Mutating a nanobody against NrdH-redoxin

The target is NrdH-redoxin from Bacillales.

Target sequence: MSSSKKIVLWSRKGCQACQELKAFLAEKGYSYENVDVEGRDYLRDILELKYGVRHVPVVEIGSHGIYEGITDSDFARIERLLSGSERSGGES

Starting nanobody, numbered sequentially rather than by an antibody scheme: EVQLVESGGGLVQPGRSLTLSCAASGFSSNPRYMGWYRQAPGKQRELVAAIDDVGANYADSVKGRFTISRDNAKNSIYLQMNSLRPEDTALYYCAALDLGVQQLYWGQGTQVTVSS

Predicted starting complex, target first:
């Protein structure tokens, strides 16, 4: 069953941290939308307006119209957001 | 055949208000990110307001004066521009990001001129 959380990865080619995030998401079986910012300053403008950064990777994780943006490649925080959401639904 | 059609531009005096509208069509679903860019003569195009599922964000130069809103039923966004200044004079473009094809689509623009 796919997660109810949506994942958007803002990335570029030649970005080591971006490749590591893609590998992590694929290994864990998470689907994500990729936004390739290479050569596209207007896309970096969106990141700057929302999060104050023009660099990648940026991971947006959310559901039901609520998203968190992770701009510092904090894999532990990304894991907690994705894992906690999946665990809470099955406990009772 | 994605289309973005802006309207509502015009000539106004400083301190007055305008509302811009942008109607989107041809998308298979509502675009995730929509926004307003503007370009004054001799300047680079700049993003002034954007809206997504979470909320709205604004450039510092318009914060407190401009409000972006979205009507998902009509696939439309609006820009309420209050307390207009001569430096707001620009061609205003609606933009929408289609994540499925990673394409940012643009309208043809609507002119706003603020002149004393």
């Amino acid at each position: 069953m796919s997660s109810s959380k949506k994942i958007v990865l803002w990335s570029r080619k030649g970005c080591q941290a971006c490749q590591e995030l893609k590998a992590f998401l694929a290994e864990k079986g998470y689907s994500y939308e990729n936004v390739d910012v290479e050569g596209r300053d207007y896309l970096r403008d969106i990141l700057e307006l929302k999060y104050g950064v023009r660099h990648v990777p940026v991971v947006e994780i959310g559901s039901h119209g609520i998203y968190e943006g992770i701009t510092d490649s904090d894999f532990a925080r990304i894991e907690r957001l994705l894992s906690g959401s999946e665990r809470s639904g099955g406990e009772s | 055949e994605v289309q973005l059609v802006e309207s509502g531009g015009g000539l106004v005096q400083p301190g007055r208000s305008l509302t811009l509208s942008c109607a989107a069509s041809g998308f298979s679903s509502n675009p995730r990110y929509m926004g307003w860019y503007r370009q004054a003569p001799g300047k680079q195009r700049e993003l002034v307001a954007a809206i997504d599922d979470v909320g709205a964000n604004y450039a510092d130069s318009v914060k407190g004066r401009f409000t972006i809103s979205r009507d998902n039923a009509k696939n439309s966004i609006y820009l309420q521009m209050n307390s207009l200044r001569p430096e707001d004079t620009a061609l205003y473009y609606c933009a929408a990001l289609d994540l499925g094809v990673q394409q940012l689509y643009w309208g043809q623009g609507t002119q706003v001129t603020v002149s004393s």

Every structure and binding effect described here is computed, not measured.

Trial 1. Is the binder's R32Y, Y33F, N57S variant predicted to strengthen or weaken binding?

Result: Neither; predicted binding stays about the same, and the starting design remains the incumbent. In CDR1, Tyr32 trades the arginine's contact with target Tyr67 for Val8, and hydrogen-bonds to Lys50 and Glu60. Phe33 keeps target Ile46 but loses Trp10 and, lacking a hydroxyl, the bond to Glu60. In CDR2, Ser57 falls short of target Lys50. These changes may cancel out.

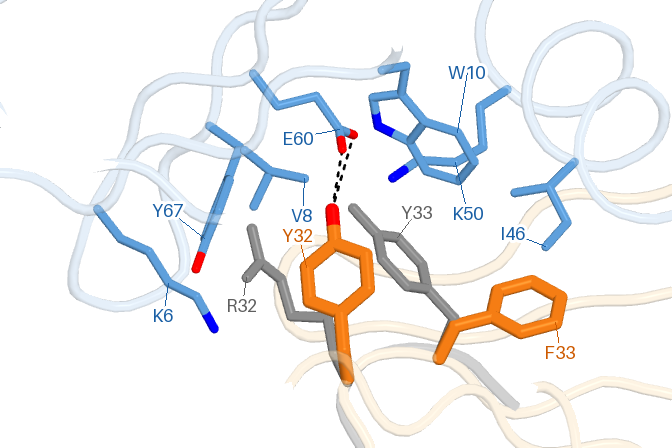
R32Y and Y33F, with old side chains in gray, new ones in orange and target residues, including Ile46, Lys50 and Glu60, in blue. Only one of the repeated predictions is pictured each time, with dashes for its possible hydrogen bonds; the discussion ignores those that don't recur across predictions.

Trial 2. Would the D53L variant bind the target less well than the incumbent?

Result: Yes, it is predicted to bind less well. Asp53 in CDR2 rests against target Gly65 and Tyr67. The leucine variant cannot be placed reliably on the target, so the cause is unclear.

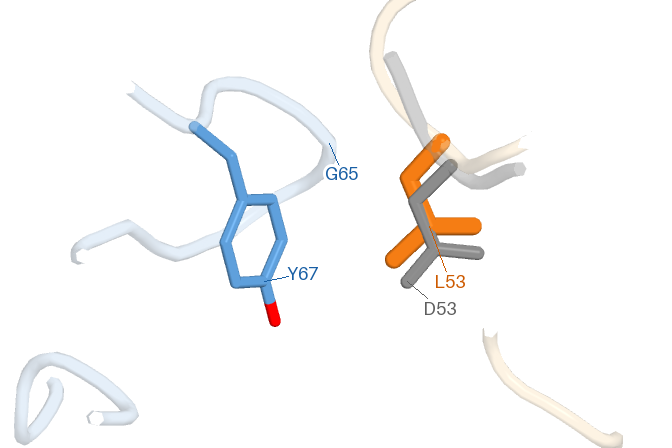
D53L beside target Gly65 and Tyr67.

Trial 3. Gain, loss or no change from Y58V?

Result: Essentially no predicted change, so the incumbent stays. Tyrosine and valine at this CDR2 position both only graze target Leu49, suggesting that the ring adds little.

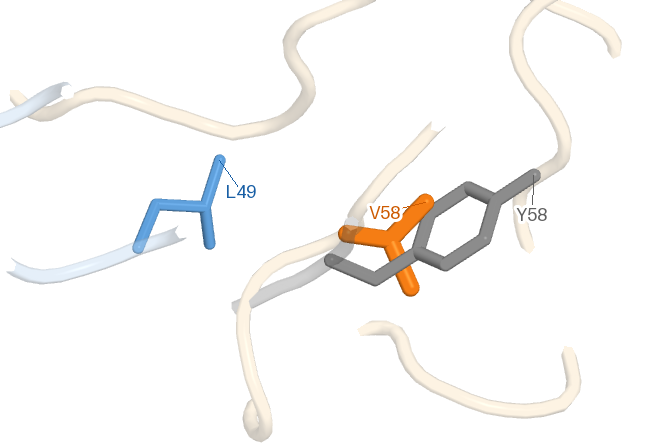
Y58V beside target Leu49.

Trial 4. Are R32S and D52P together predicted to strengthen or weaken binding?

Result: They are predicted to weaken it greatly. The mutations remove binder Arg32, which lies against target Tyr67, and binder Asp52, which forms a salt bridge with target Lys50. Proline cannot pair with that charge and may distort CDR2, but no dependable model emerges and neither mutation is tested alone.

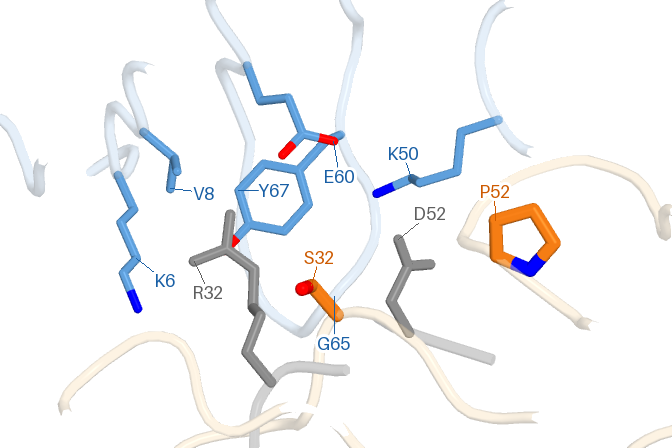
R32S and D52P near target Lys50, Glu60 and Tyr67.

Trial 5. Would the N57Y variant bind less well than the incumbent?

Result: No, it is predicted to bind better and becomes the incumbent. Like the asparagine, binder Tyr57 sits against target Leu49 and Lys50, but its ring plausibly covers the leucine and the lysine's hydrocarbon stem more fully. Hydrogen bonds also rearrange: binder Tyr33 switches from target Glu60 to Lys50, and framework Tyr37 from the backbone of target Tyr42 to Asp45. Binder Asp52 is no longer near the like charge of target Glu60, which may help.

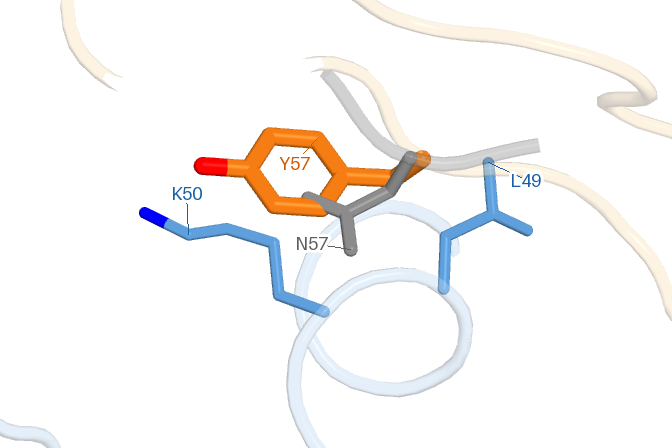
N57Y beside target Leu49 and Lys50.

Trial 6. Gain, loss or no change from Y58W with L99F?

Result: A large predicted loss. Binder Trp58 still only brushes target Leu49. In CDR3, Phe99 keeps the leucine's contact with target Val35 and adds Val8 and Glu33. The contacts do not explain the loss, a reminder that touching more of the target need not help.

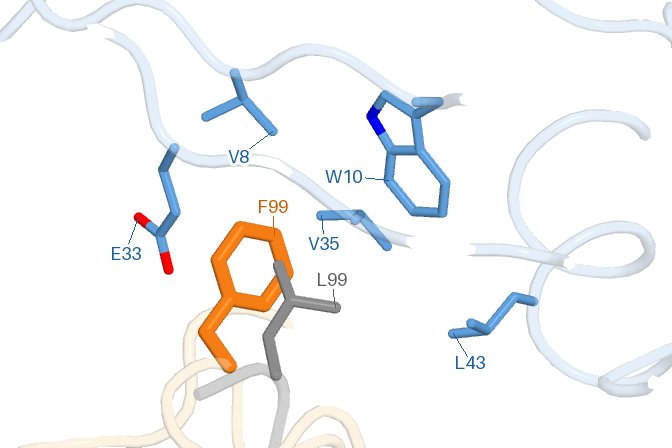
L99F near target Val8, Glu33 and Val35.

Trial 7. Is Y33L predicted to strengthen or weaken binding?

Result: It is predicted to weaken it. Binder Tyr33 touches target Trp10, Ile46 and Lys50 and hydrogen-bonds to the lysine, whereas leucine keeps only Ile46. Binder Gln102 also rearranges, losing target Val35 and the Asp36 backbone while bonding to Arg40. In this incumbent, the tyrosine's reach and hydroxyl appear useful.

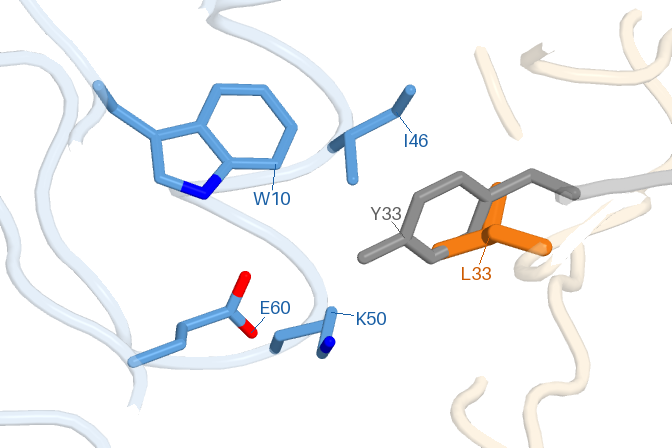
Y33L among target Trp10, Ile46, Lys50 and Glu60.

Trial 8. Would the Y33M, L97P, L99I variant bind less well than the incumbent?

Result: Yes, it is expected to bind far less well. Besides removing the binder's Tyr33 ring, it replaces CDR3 Leu97, which meets target Tyr42 and Leu43, and Leu99, which meets target Val35. Proline might bend the loop unfavorably, but without a trustworthy model or separate tests, no mutation can be singled out.

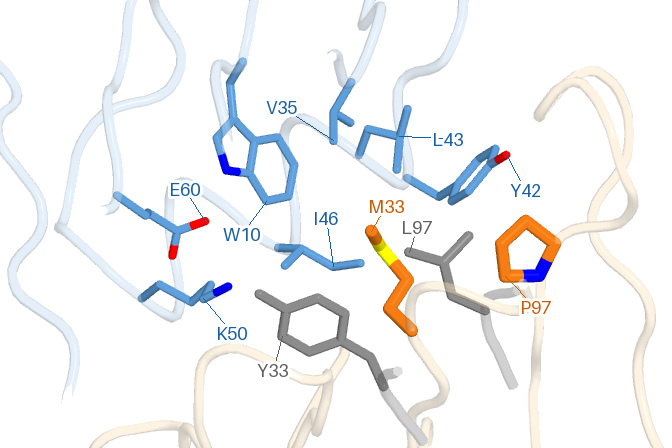
Y33M and L97P near target Trp10, Tyr42, Leu43 and Ile46.

Trial 9. Gain, loss or no change from Y57S?

Result: A large computed loss. Binder Ser57 keeps target Leu49 but loses Lys50. Binder Tyr33 also loses its hydrogen bond to that lysine, and binder Asp52 is again close to the negative charge of target Glu60. In this setting, the ring seems to support the surrounding polar contacts.

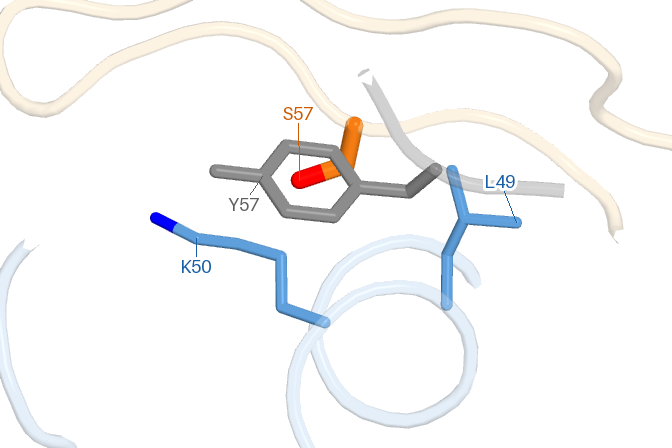
Y57S beside target Leu49 and Lys50.

Trial 10. Are V54W and Q102R together predicted to strengthen or weaken binding?

Result: They are predicted to weaken it. In CDR2, Trp54 extends beyond the valine's partner, target Tyr67, to Lys6, Val8 and Glu60. In CDR3, Arg102 forms a salt bridge with target Asp36, replacing the glutamine's bond to its backbone. However, the binder shifts, losing hydrogen bonds to target Lys50 and Asp45. Accommodating the larger side chains may cost more than they bring.

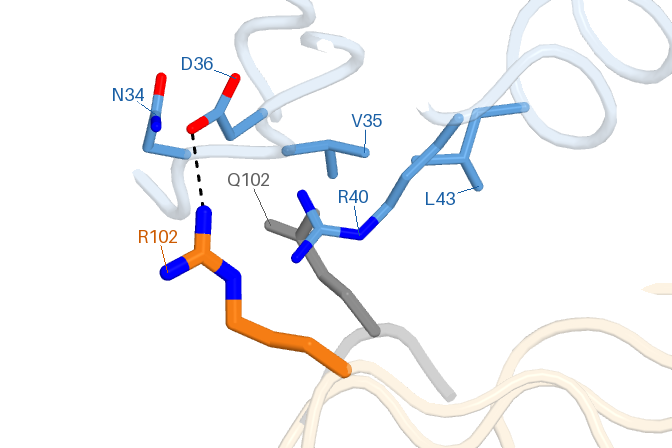
Q102R near target Val35, Asp36 and Arg40.

Trial 11. Would the R32Y, V54I, L99V variant bind less well than the incumbent?

Result: Yes, modelled binding is weaker. The incumbent's Arg32 has a salt bridge with target Glu33, which Tyr32 exchanges for a hydrogen bond to Glu60 and contact with Tyr67. Binder Ile54 stays on target Tyr67, while binder Val99 touches target Glu33 as well as Val35. These contacts reveal no clear culprit.

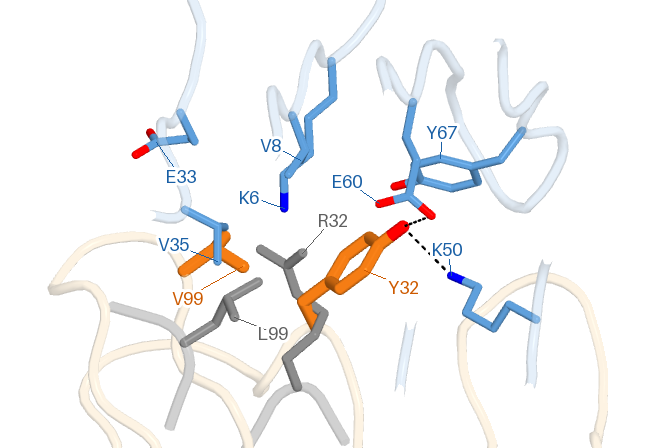
R32Y and L99V near target Glu33, Val35, Glu60 and Tyr67.

Trial 12. Gain, loss or no change from R32Y with Q103D?

Result: A predicted gain, and both mutations join N57Y in the incumbent. Binder Tyr32 gives up the arginine's salt bridge to lie against target Val8, Glu60 and Tyr67, hydrogen-bonding to Glu60. In CDR3, Gln103 hardly reaches target Tyr42, whereas Asp103 hydrogen-bonds to it and forms a salt bridge with target Arg40. That charge pairing is a plausible contributor, since earlier combinations with R32Y bring no gain, but neither mutation is isolated.

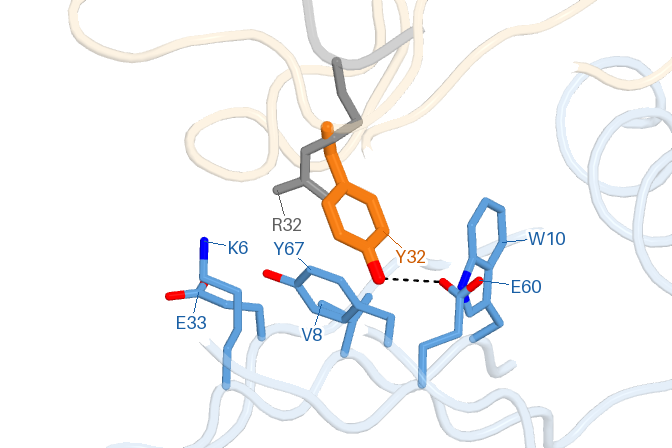
R32Y near target Val8, Glu33, Glu60 and Tyr67.

Trial 13. Is S28T predicted to strengthen or weaken binding?

Result: Neither; predicted binding is about level, and the incumbent stays. Neither side chain at this CDR1 position makes lasting contact with the target, so the added methyl group probably has little to act on.

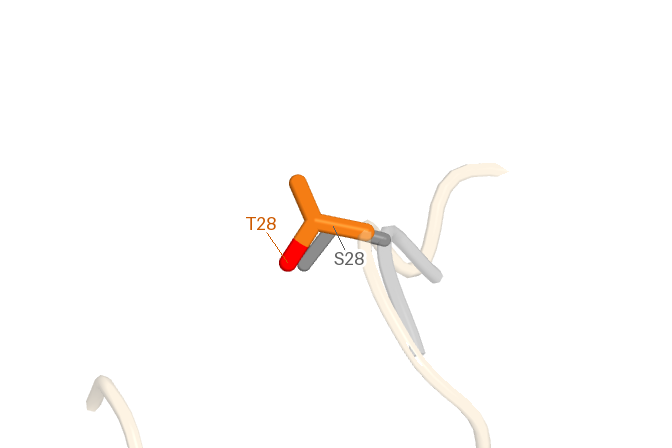
S28T, with no target residue close enough to draw.

Trial 14. Would the Y57F, D103E variant bind less well than the incumbent?

Result: Yes, it is predicted to bind less well. Binder Phe57 still covers target Leu49 and Lys50. Binder Glu103 keeps the salt bridge to target Arg40 but loses the close packing there, along with its contact and hydrogen bond to Tyr42. The longer acid may fit poorly, although the missing hydroxyl at binder position 57 could also matter.

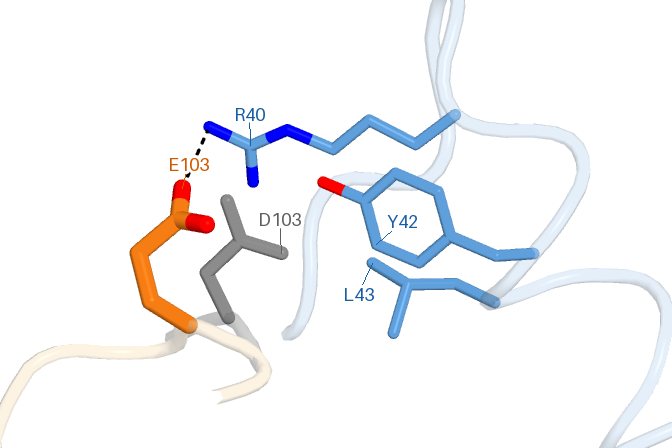
D103E beside target Arg40, Tyr42 and Leu43.

Trial 15. Gain, loss or no change from Y57N with Q102E?

Result: No appreciable predicted change, so the incumbent stays. Binder Asn57 loses target Lys50. Binder Glu102 stays against target Asn34 but brings a negative charge near Asp36. Both look unfavorable, so the contacts do not explain the tie. The value of binder Tyr57 may depend on the rest of the sequence.

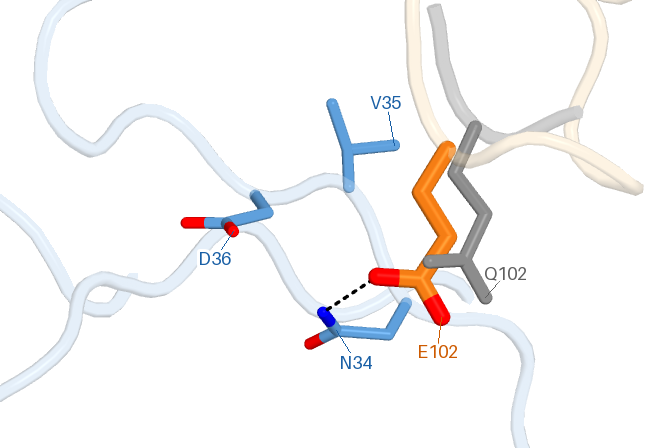
Q102E beside target Asn34, Val35 and Asp36.

Trial 16. Are V54T and Y58I together predicted to strengthen or weaken binding?

Result: Neither; computed binding is about the same, and neither mutation is kept. The more polar Thr54 only skims target Tyr67, where valine sits snugly, and binder position 58 remains peripheral. Binder Tyr33 loses target Trp10 and Lys50, hinting that these contacts are dispensable in this incumbent.

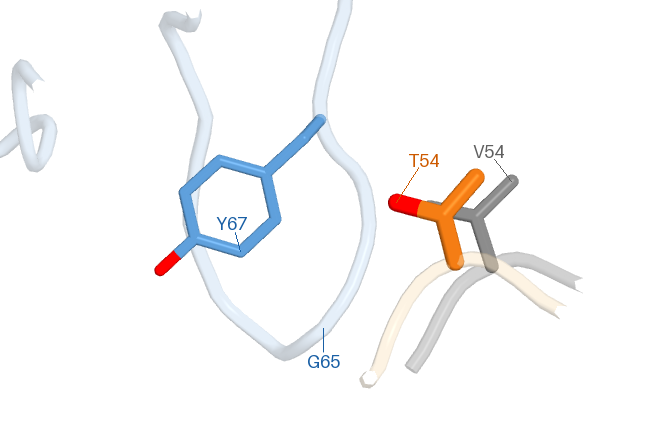
V54T beside target Gly65 and Tyr67.

Trial 17. Would the Y33L, A56T, Q102G variant bind less well than the incumbent?

Result: No, it is predicted to bind better and becomes the incumbent. Binder Leu33 again keeps only target Ile46. In CDR2, Thr56, like the alanine, has no stable partner on the target. Binder Gly102 gives up hydrogen bonds to target Asn34 and Arg40. The contacts do not explain the gain. Glycine may let CDR3 relax, but none of these mutations is tested alone in this background.

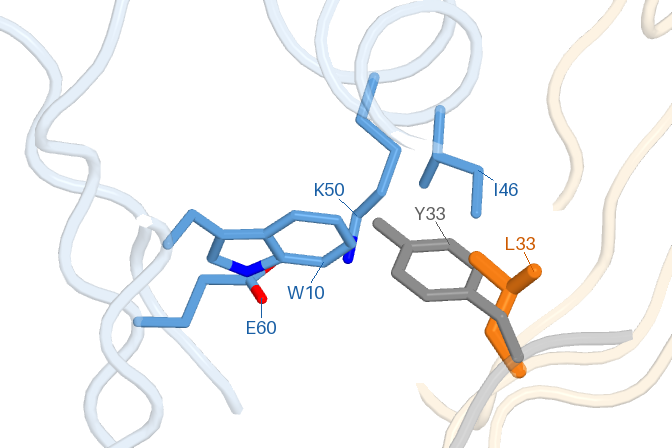
Y33L near target Trp10, Ile46, Lys50 and Glu60.

This last incumbent is the best design overall, carrying R32Y, Y33L, A56T, N57Y, Q102G and Q103D. It is predicted to bind far better than the starting nanobody, and its interface is modelled with confidence.

Final sequence: EVQLVESGGGLVQPGRSLTLSCAASGFSSNPYLMGWYRQAPGKQRELVAAIDDVGTYYADSVKGRFTISRDNAKNSIYLQMNSLRPEDTALYYCAALDLGVGDLYWGQGTQVTVSS

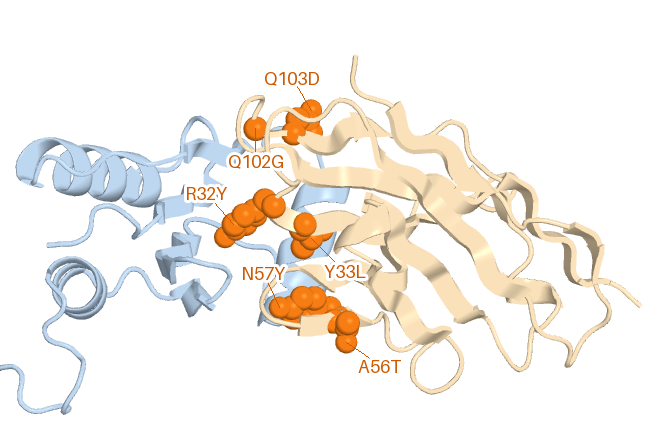
The final complex, with the target in pale blue, the binder in pale orange and side chains that differ from the start as orange spheres.

What does this target want from a binder? The predictions favor nonpolar and aromatic cover for its helical residues from Tyr42 to Lys50. Framework Tyr37 and Trp106 meet target Tyr42, CDR3 Leu104 meets target Tyr42 and Leu43, and binder Leu33 and Leu47 cover target Ile46. At binder position 57, over target Leu49 and Lys50, tyrosine beats asparagine and serine when changed alone. The target's strands take similar chemistry, with binder Tyr32, Val54, Leu97 and Leu99 spread across target Val8, Trp10 and Tyr67.

The favored design also places short acids opposite positive charges, pairing binder Asp52 with target Lys50 and binder Asp103 with target Arg40, while binder Tyr32 supplies a hydrogen bond to target Glu60. Binder positions 28 and 58 appear to contribute little.

The predictions argue against leucine at binder position 53 and against shrinking Tyr57 to serine. They also disfavor combinations with proline at 52 or 97, glutamate at 103, or added bulk at 58 and 99 or at 54 and 102, though individual blame is uncertain. Binder position 33 depends on context: leucine weakens predicted binding as a lone mutation, yet belongs to the best design alongside Thr56 and Gly102, so a rejected mutation can be worth revisiting once its surroundings change.